# Reading a nanobody interface with a DNA-binding protein

The target is a DNA-binding protein from Lactobacillaceae, possibly one domain of it. Its site is mostly helical, mixing nonpolar side chains with charged and polar ones.

Target sequence: MAFDPNGSRMFNIQGLMEEMQTSREKVESLVSMPGCPEFYYPNQKRPVYPESEMLAFIKAKTTYKRPM

Starting nanobody sequence: QVQLVESGGGLVQPRGSLRLSCAASGFKSLIITMSWYRQAPGKEREMVSTIYYFASTTVYSDSVKGRFTISRDNAKNTVYLHMNSLKPEDTAVYYCNAATNDGDPWGQGTQVTVSS

All structures and binding outcomes here are computed, not measured. Each mutant is compared with the parent, the best design so far. Residues are numbered sequentially along each chain, not by an antibody scheme, and every swap is in the nanobody, whose binding loops are CDR1, CDR2 and CDR3.

## CDR1 and CDR2 against the helices

Phe54 in CDR2 nestles among target Phe11, Leu16, Glu19, Met20, Glu51, Met54, Leu55 and Ile58. What happens when F54Y adds a hydroxyl to its ring?

Result: Predicted binding is much weaker, and no reliable bound arrangement emerges. This largely nonpolar pocket probably compensates poorly for stripping water from a hydroxyl.

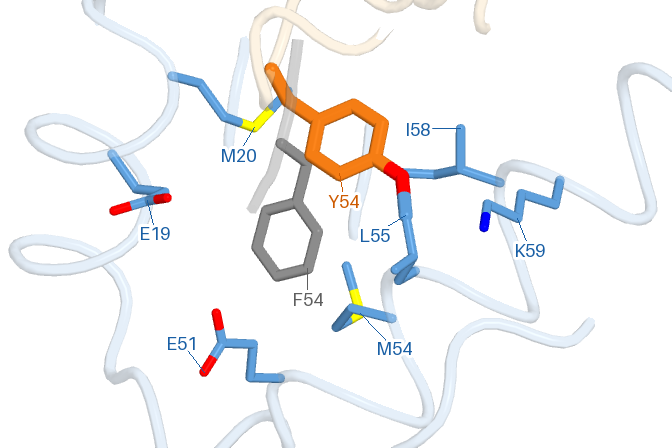
F54Y, with the old side chain gray and the new one orange, near target Met20, Met54 and Ile58 in blue. Only one of the repeated predictions is pictured each time, with dashes for its possible hydrogen bonds; a bond that most other predictions lack is treated as absent in the text.

Ile32 in CDR1 rests against target Ile58. How does I32L, which moves the side chain's branch outward, fare?

Result: A predicted gain makes this mutant the parent. Leu32 now meets target Thr62, and binder Tyr52 picks up target Leu55. The two side chains are similarly greasy, so shape is the likely cause.

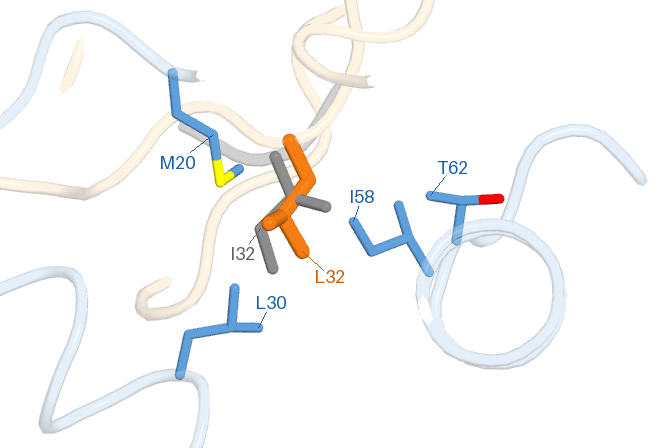
I32L near target Ile58 and Thr62.

Tyr52 in CDR2 lies against target Leu55, Ile58 and Lys59. What does Y52E do by putting an acid there?

Result: The predicted loss is large, and the nanobody cannot be placed with confidence. Any attraction to the lysine apparently fails to replace the ring's broad packing surface.

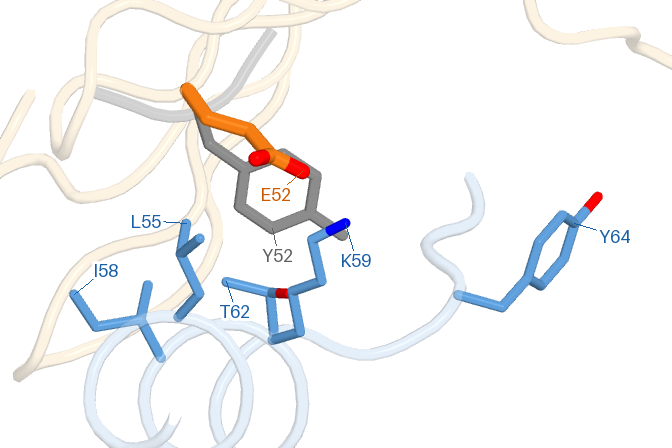
Y52E beside target Leu55, Ile58 and Lys59.

## Around CDR3

Ser29 in CDR1 grazes target Lys26, while Asn101 in CDR3 hydrogen-bonds to target Ser29. What follows from combining S29G and N101L?

Result: Predicted binding is stronger, and both swaps join I32L in the parent. Gly29 stays peripheral, whereas Leu101 trades the hydrogen bond for packing against target Ser29, Leu30 and Met33. Covering that nonpolar patch plausibly helps, though this mutant cannot separate the two swaps.

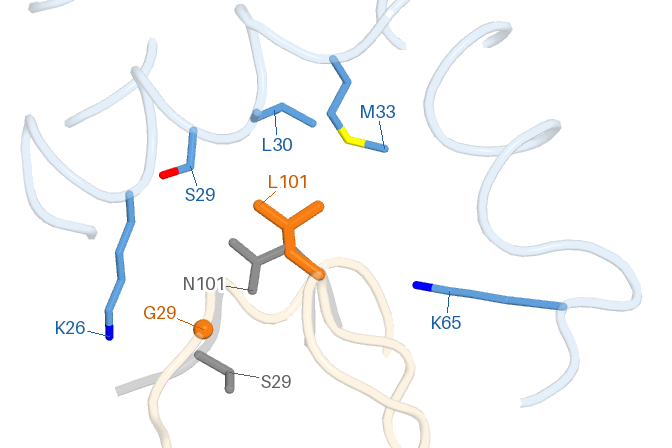
S29G and N101L with target Lys26, Ser29, Leu30 and Met33.

Asp104 in CDR3 leans on target Lys65 and forms a salt bridge with it. How does D104P compare?

Result: Predicted binding weakens. Pro104 makes no lasting contact with the target. The missing charge pair is the likely cost, although proline may also constrain the loop.

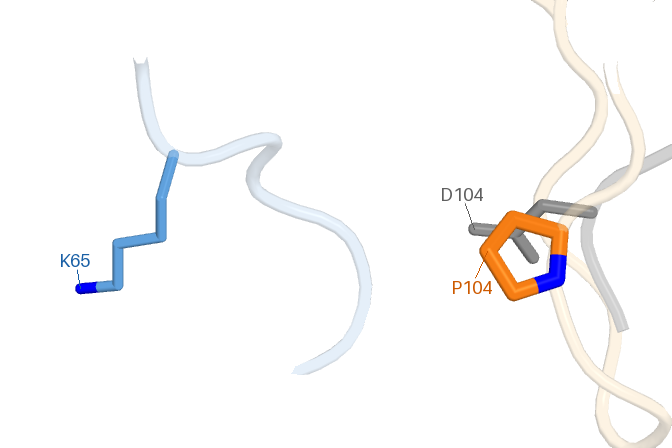
D104P beside target Lys65.

Binder Leu101 covers target Ser29, Leu30 and Met33. What is the effect of L101Q, a polar swap of similar size?

Result: A large predicted loss. Gln101 hydrogen-bonds to target Ser29 but gives up the packing. Elsewhere, binder Asn97 reaches target Lys65, and binder Tyr52 leaves target Ile58. Glutamine behaves like the earlier asparagine, suggesting that nonpolar coverage is worth more here than a hydrogen bond.

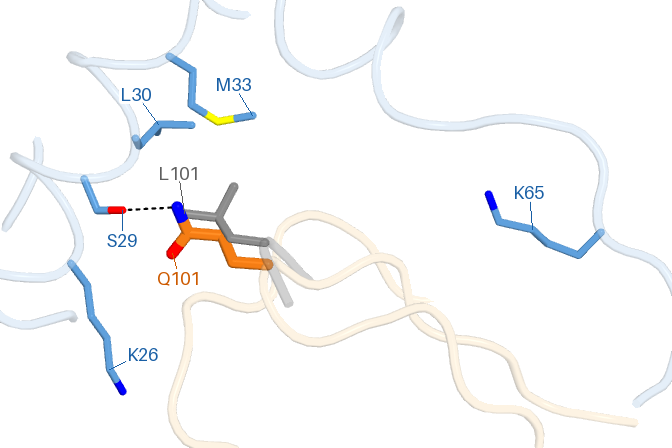
L101Q facing target Ser29, Leu30 and Met33.

## The pocket and its surroundings

Leu30 in CDR1 touches target Met20, Thr22, Lys26 and the target's own Leu30. Ala55 in CDR2 sits against target Glu51, its backbone hydrogen-bonded to target Glu19. How do L30Q and A55H fare together?

Result: Predicted binding is far weaker, despite new hydrogen bonds from Gln30 to target Thr22 and from His55 to target Glu51. Gln30 loses target Leu30, and binder Thr57 loses target Leu55. Burying polar groups or crowding CDR2 may outweigh the new bonds, but neither swap can be singled out.

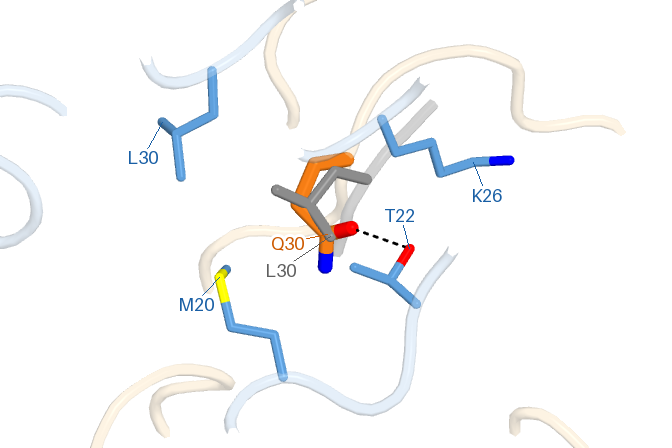
L30Q among target Met20, Thr22, Lys26 and Leu30.

Tyr53 in CDR2 only brushes target Glu19 and Met20, while binder Leu101 lies on its nonpolar patch. What comes of Y53R with L101I?

Result: The pair brings a predicted loss. Arg53 hydrogen-bonds to the backbone of target Met20 and Gln21. Ile101 keeps target Ser29 and Met33 but misses target Leu30, which binder Leu32 now touches. Isoleucine may fit the patch less well, though the arginine could also be responsible.

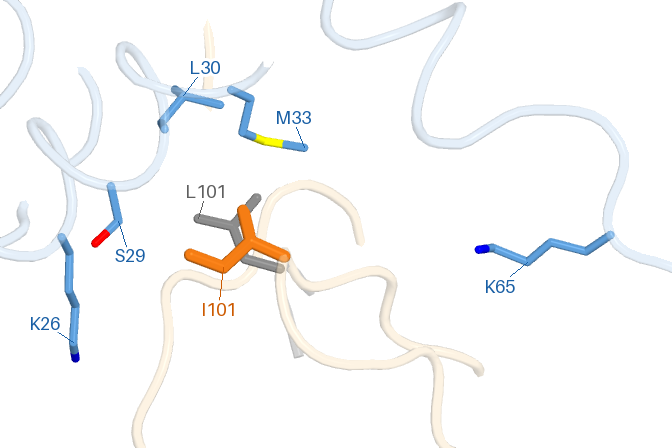
L101I near target Ser29, Leu30 and Met33.

Binder Tyr53 skims target Glu19 and Met20, and neighboring Phe54 fills the pocket. What happens when Y53H accompanies F54Y?

Result: Predicted binding falls sharply. His53 remains marginal. Tyr54 keeps most pocket contacts and hydrogen-bonds to the backbone of target Glu51, but loses target Leu16, while binder Ala55 slips off Glu51. Since F54Y alone also fares badly, the hydroxyl is the likelier cause.

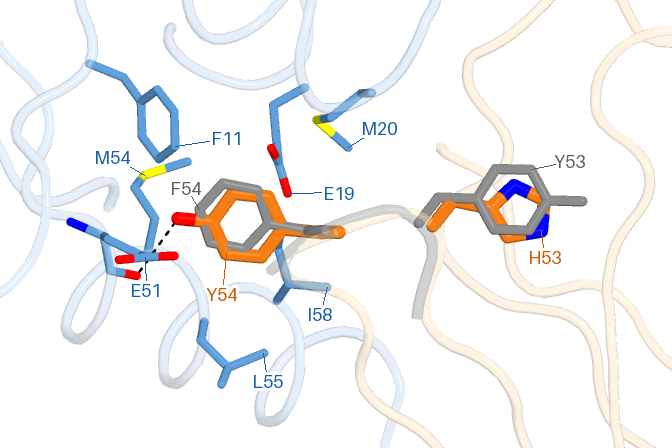
Y53H and F54Y with target Glu19, Met20 and Glu51.

In the current parent, Tyr52 contacts target Ile58 and Lys59, and Ala55 contacts target Glu19 and Glu51. What does shrinking both with Y52S and A55G do?

Result: There is a large predicted loss. Ser52 has no stable target contact, Gly55 retains only the backbone bond to target Glu19, and binder Thr57 parts from target Leu55. Thinner packing around the pocket probably explains it, with each swap's share unknown.

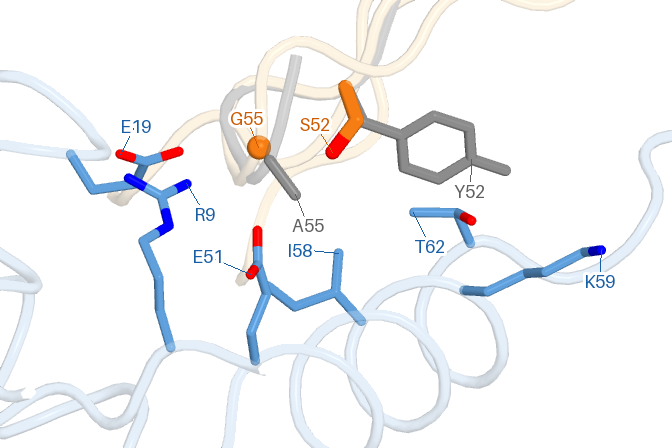
Y52S and A55G near target Glu19, Glu51, Ile58 and Lys59.

Ile31 in CDR1 lightly touches target Met20, while binder Phe54 reaches across the pocket. How does I31P with F54L compare?

Result: Predicted binding is much weaker. Pro31 holds no steady contact. Leu54 keeps target Phe11, Met54, Leu55 and Ile58 but loses Leu16, Glu19, Met20 and Glu51. An underfilled pocket is a plausible cause, and proline may contribute.

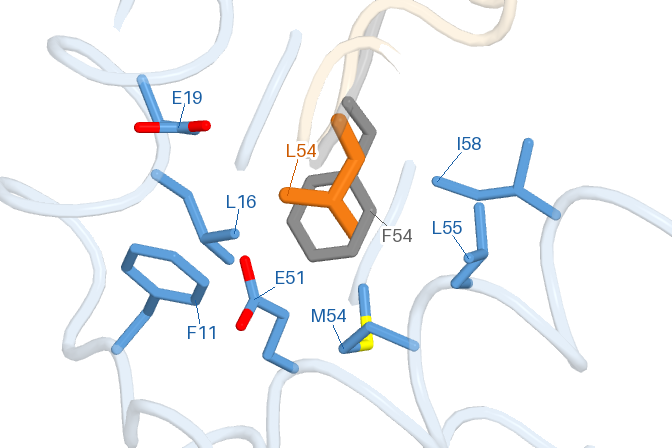
F54L among target Phe11, Met54, Leu55 and Ile58.

Binder Leu30 lies across target Met20, Thr22, Lys26 and Leu30. What if L30G removes its side chain?

Result: Predicted binding is about unchanged, and the parent stays. The Gly30 backbone hydrogen-bonds to target Thr22. Binder Leu101 exchanges target Ser29 for Lys26, with which binder Asp102 forms a salt bridge. These adjustments may offset the lost packing, so a well-connected residue need not be essential.

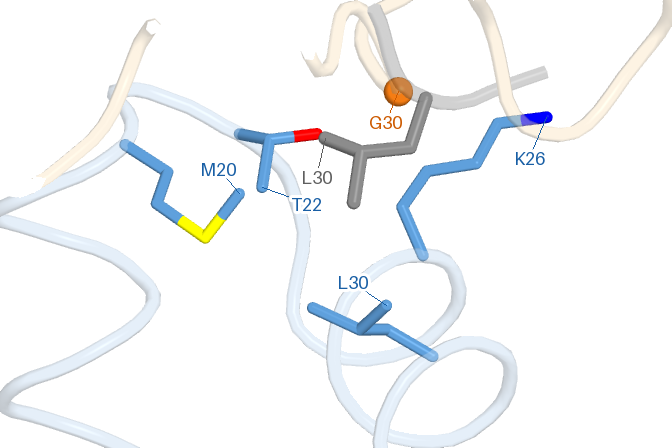
L30G beside target Met20, Thr22, Lys26 and Leu30.

Binder Tyr52 rests on target Ile58 and Lys59, while Tyr53 just reaches target Glu19 and Met20. What do Y52H and Y53N bring?

Result: Weaker predicted binding. His52 keeps only target Lys59, while Asn53 packs against target Met20 and hydrogen-bonds to its backbone. Binder Leu32 moves from target Thr62 to target Leu30 and Lys61. Reduced packing at position 52 would fit the other mutants there, but is not isolated.

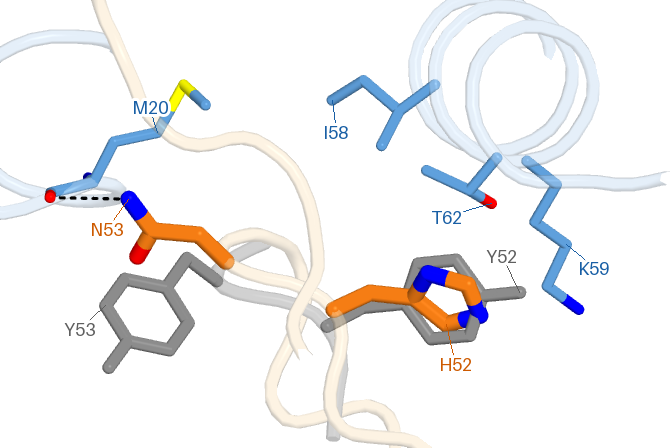
Y52H and Y53N with target Met20, Ile58 and Lys59.

Binder Phe54 has target Phe11, Met20 and Met54 among its nonpolar neighbors. How does F54N, which substitutes a small amide, fare?

Result: The predicted loss is large, and the nanobody shifts position. Asn54 merely grazes target Glu19, Glu51 and Leu55, while binder Leu32 and Thr33 both leave target Thr62. The ring seems to help seat CDR1 as well as its own loop.

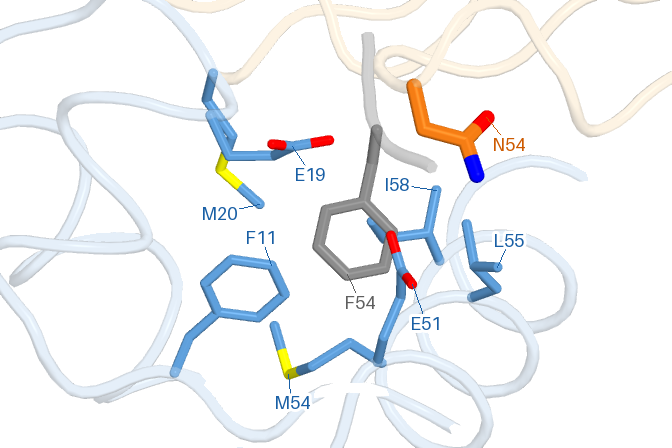
F54N near target Glu19, Glu51 and Leu55.

Binder Leu30 contacts the area around target Met20 and Lys26, and binder Leu32 meets target Thr62. What follows from L30T with L32E?

Result: Predicted binding drops steeply, leaving no trustworthy structure whose contacts could explain why. Because position 30 tolerates glycine, a charge at 32 near nonpolar surface is suspect, though threonine may carry its own cost.

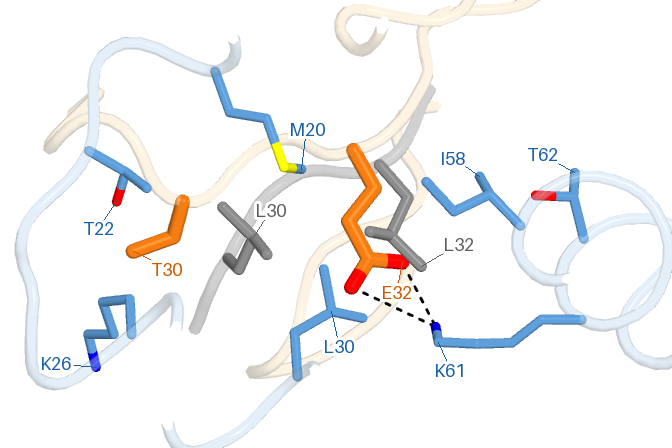
L30T and L32E with target Met20, Leu30, Ile58 and Thr62.

Binder Phe54 spans the pocket from target Leu16 to Ile58. What does F54L do on its own?

Result: Predicted binding is far weaker. Leu54 touches target Phe11, Met20, Met54, Leu55 and Ile58, but not Leu16, Glu19 or Glu51. Being nonpolar is apparently insufficient without the ring's size and flat shape.

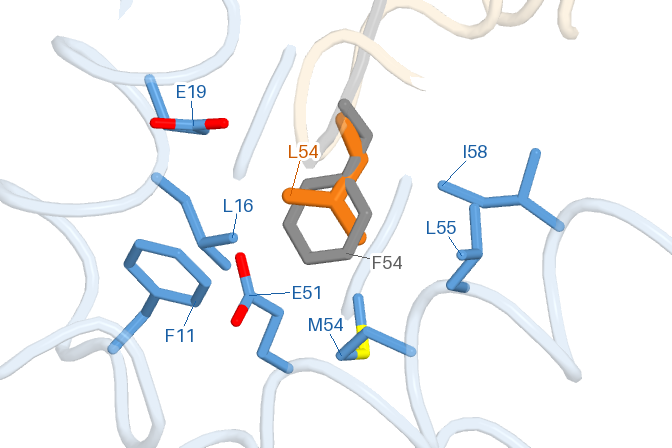
F54L with target Phe11, Leu16, Met54 and Ile58.

## What this target wants

The best design carries S29G, I32L and N101L. Its predicted binding is much stronger than the starting nanobody's, with moderate confidence in the modelled interface.

Final sequence: QVQLVESGGGLVQPRGSLRLSCAASGFKGLILTMSWYRQAPGKEREMVSTIYYFASTTVYSDSVKGRFTISRDNAKNTVYLHMNSLKPEDTAVYYCNAATLDGDPWGQGTQVTVSS

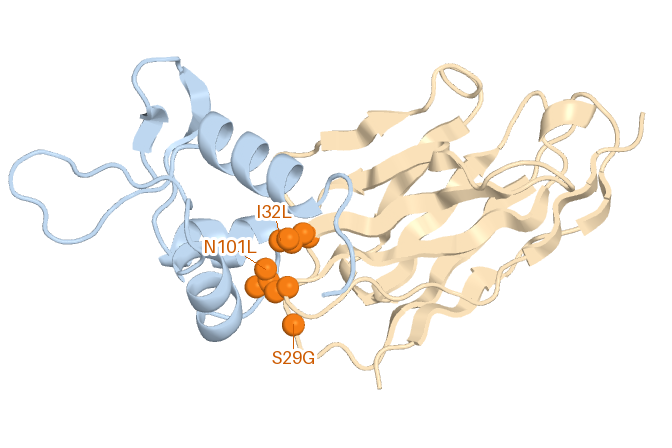
The whole final complex, with the target pale blue, the nanobody pale orange and side chains that differ from the start as orange spheres.

Above all, the predictions favor phenylalanine at binder position 54, where tyrosine, leucine and asparagine each bring large predicted losses. They also favor leucine at 101 over target Leu30 and Met33, leucine at 32 beside target Thr62, tyrosine at 52 against target Ile58 and Lys59, and aspartate at 104 paired with target Lys65.

Alanine at 55 is a reasonable choice, although it changes only alongside other swaps. Position 30 can lose its side chain with little predicted effect, and the separate contribution of binder Gly29 is unknown.

The predictions argue against underfilling the pocket, removing the salt bridge or putting polar groups on the nonpolar patches, even when a new hydrogen bond comes in return.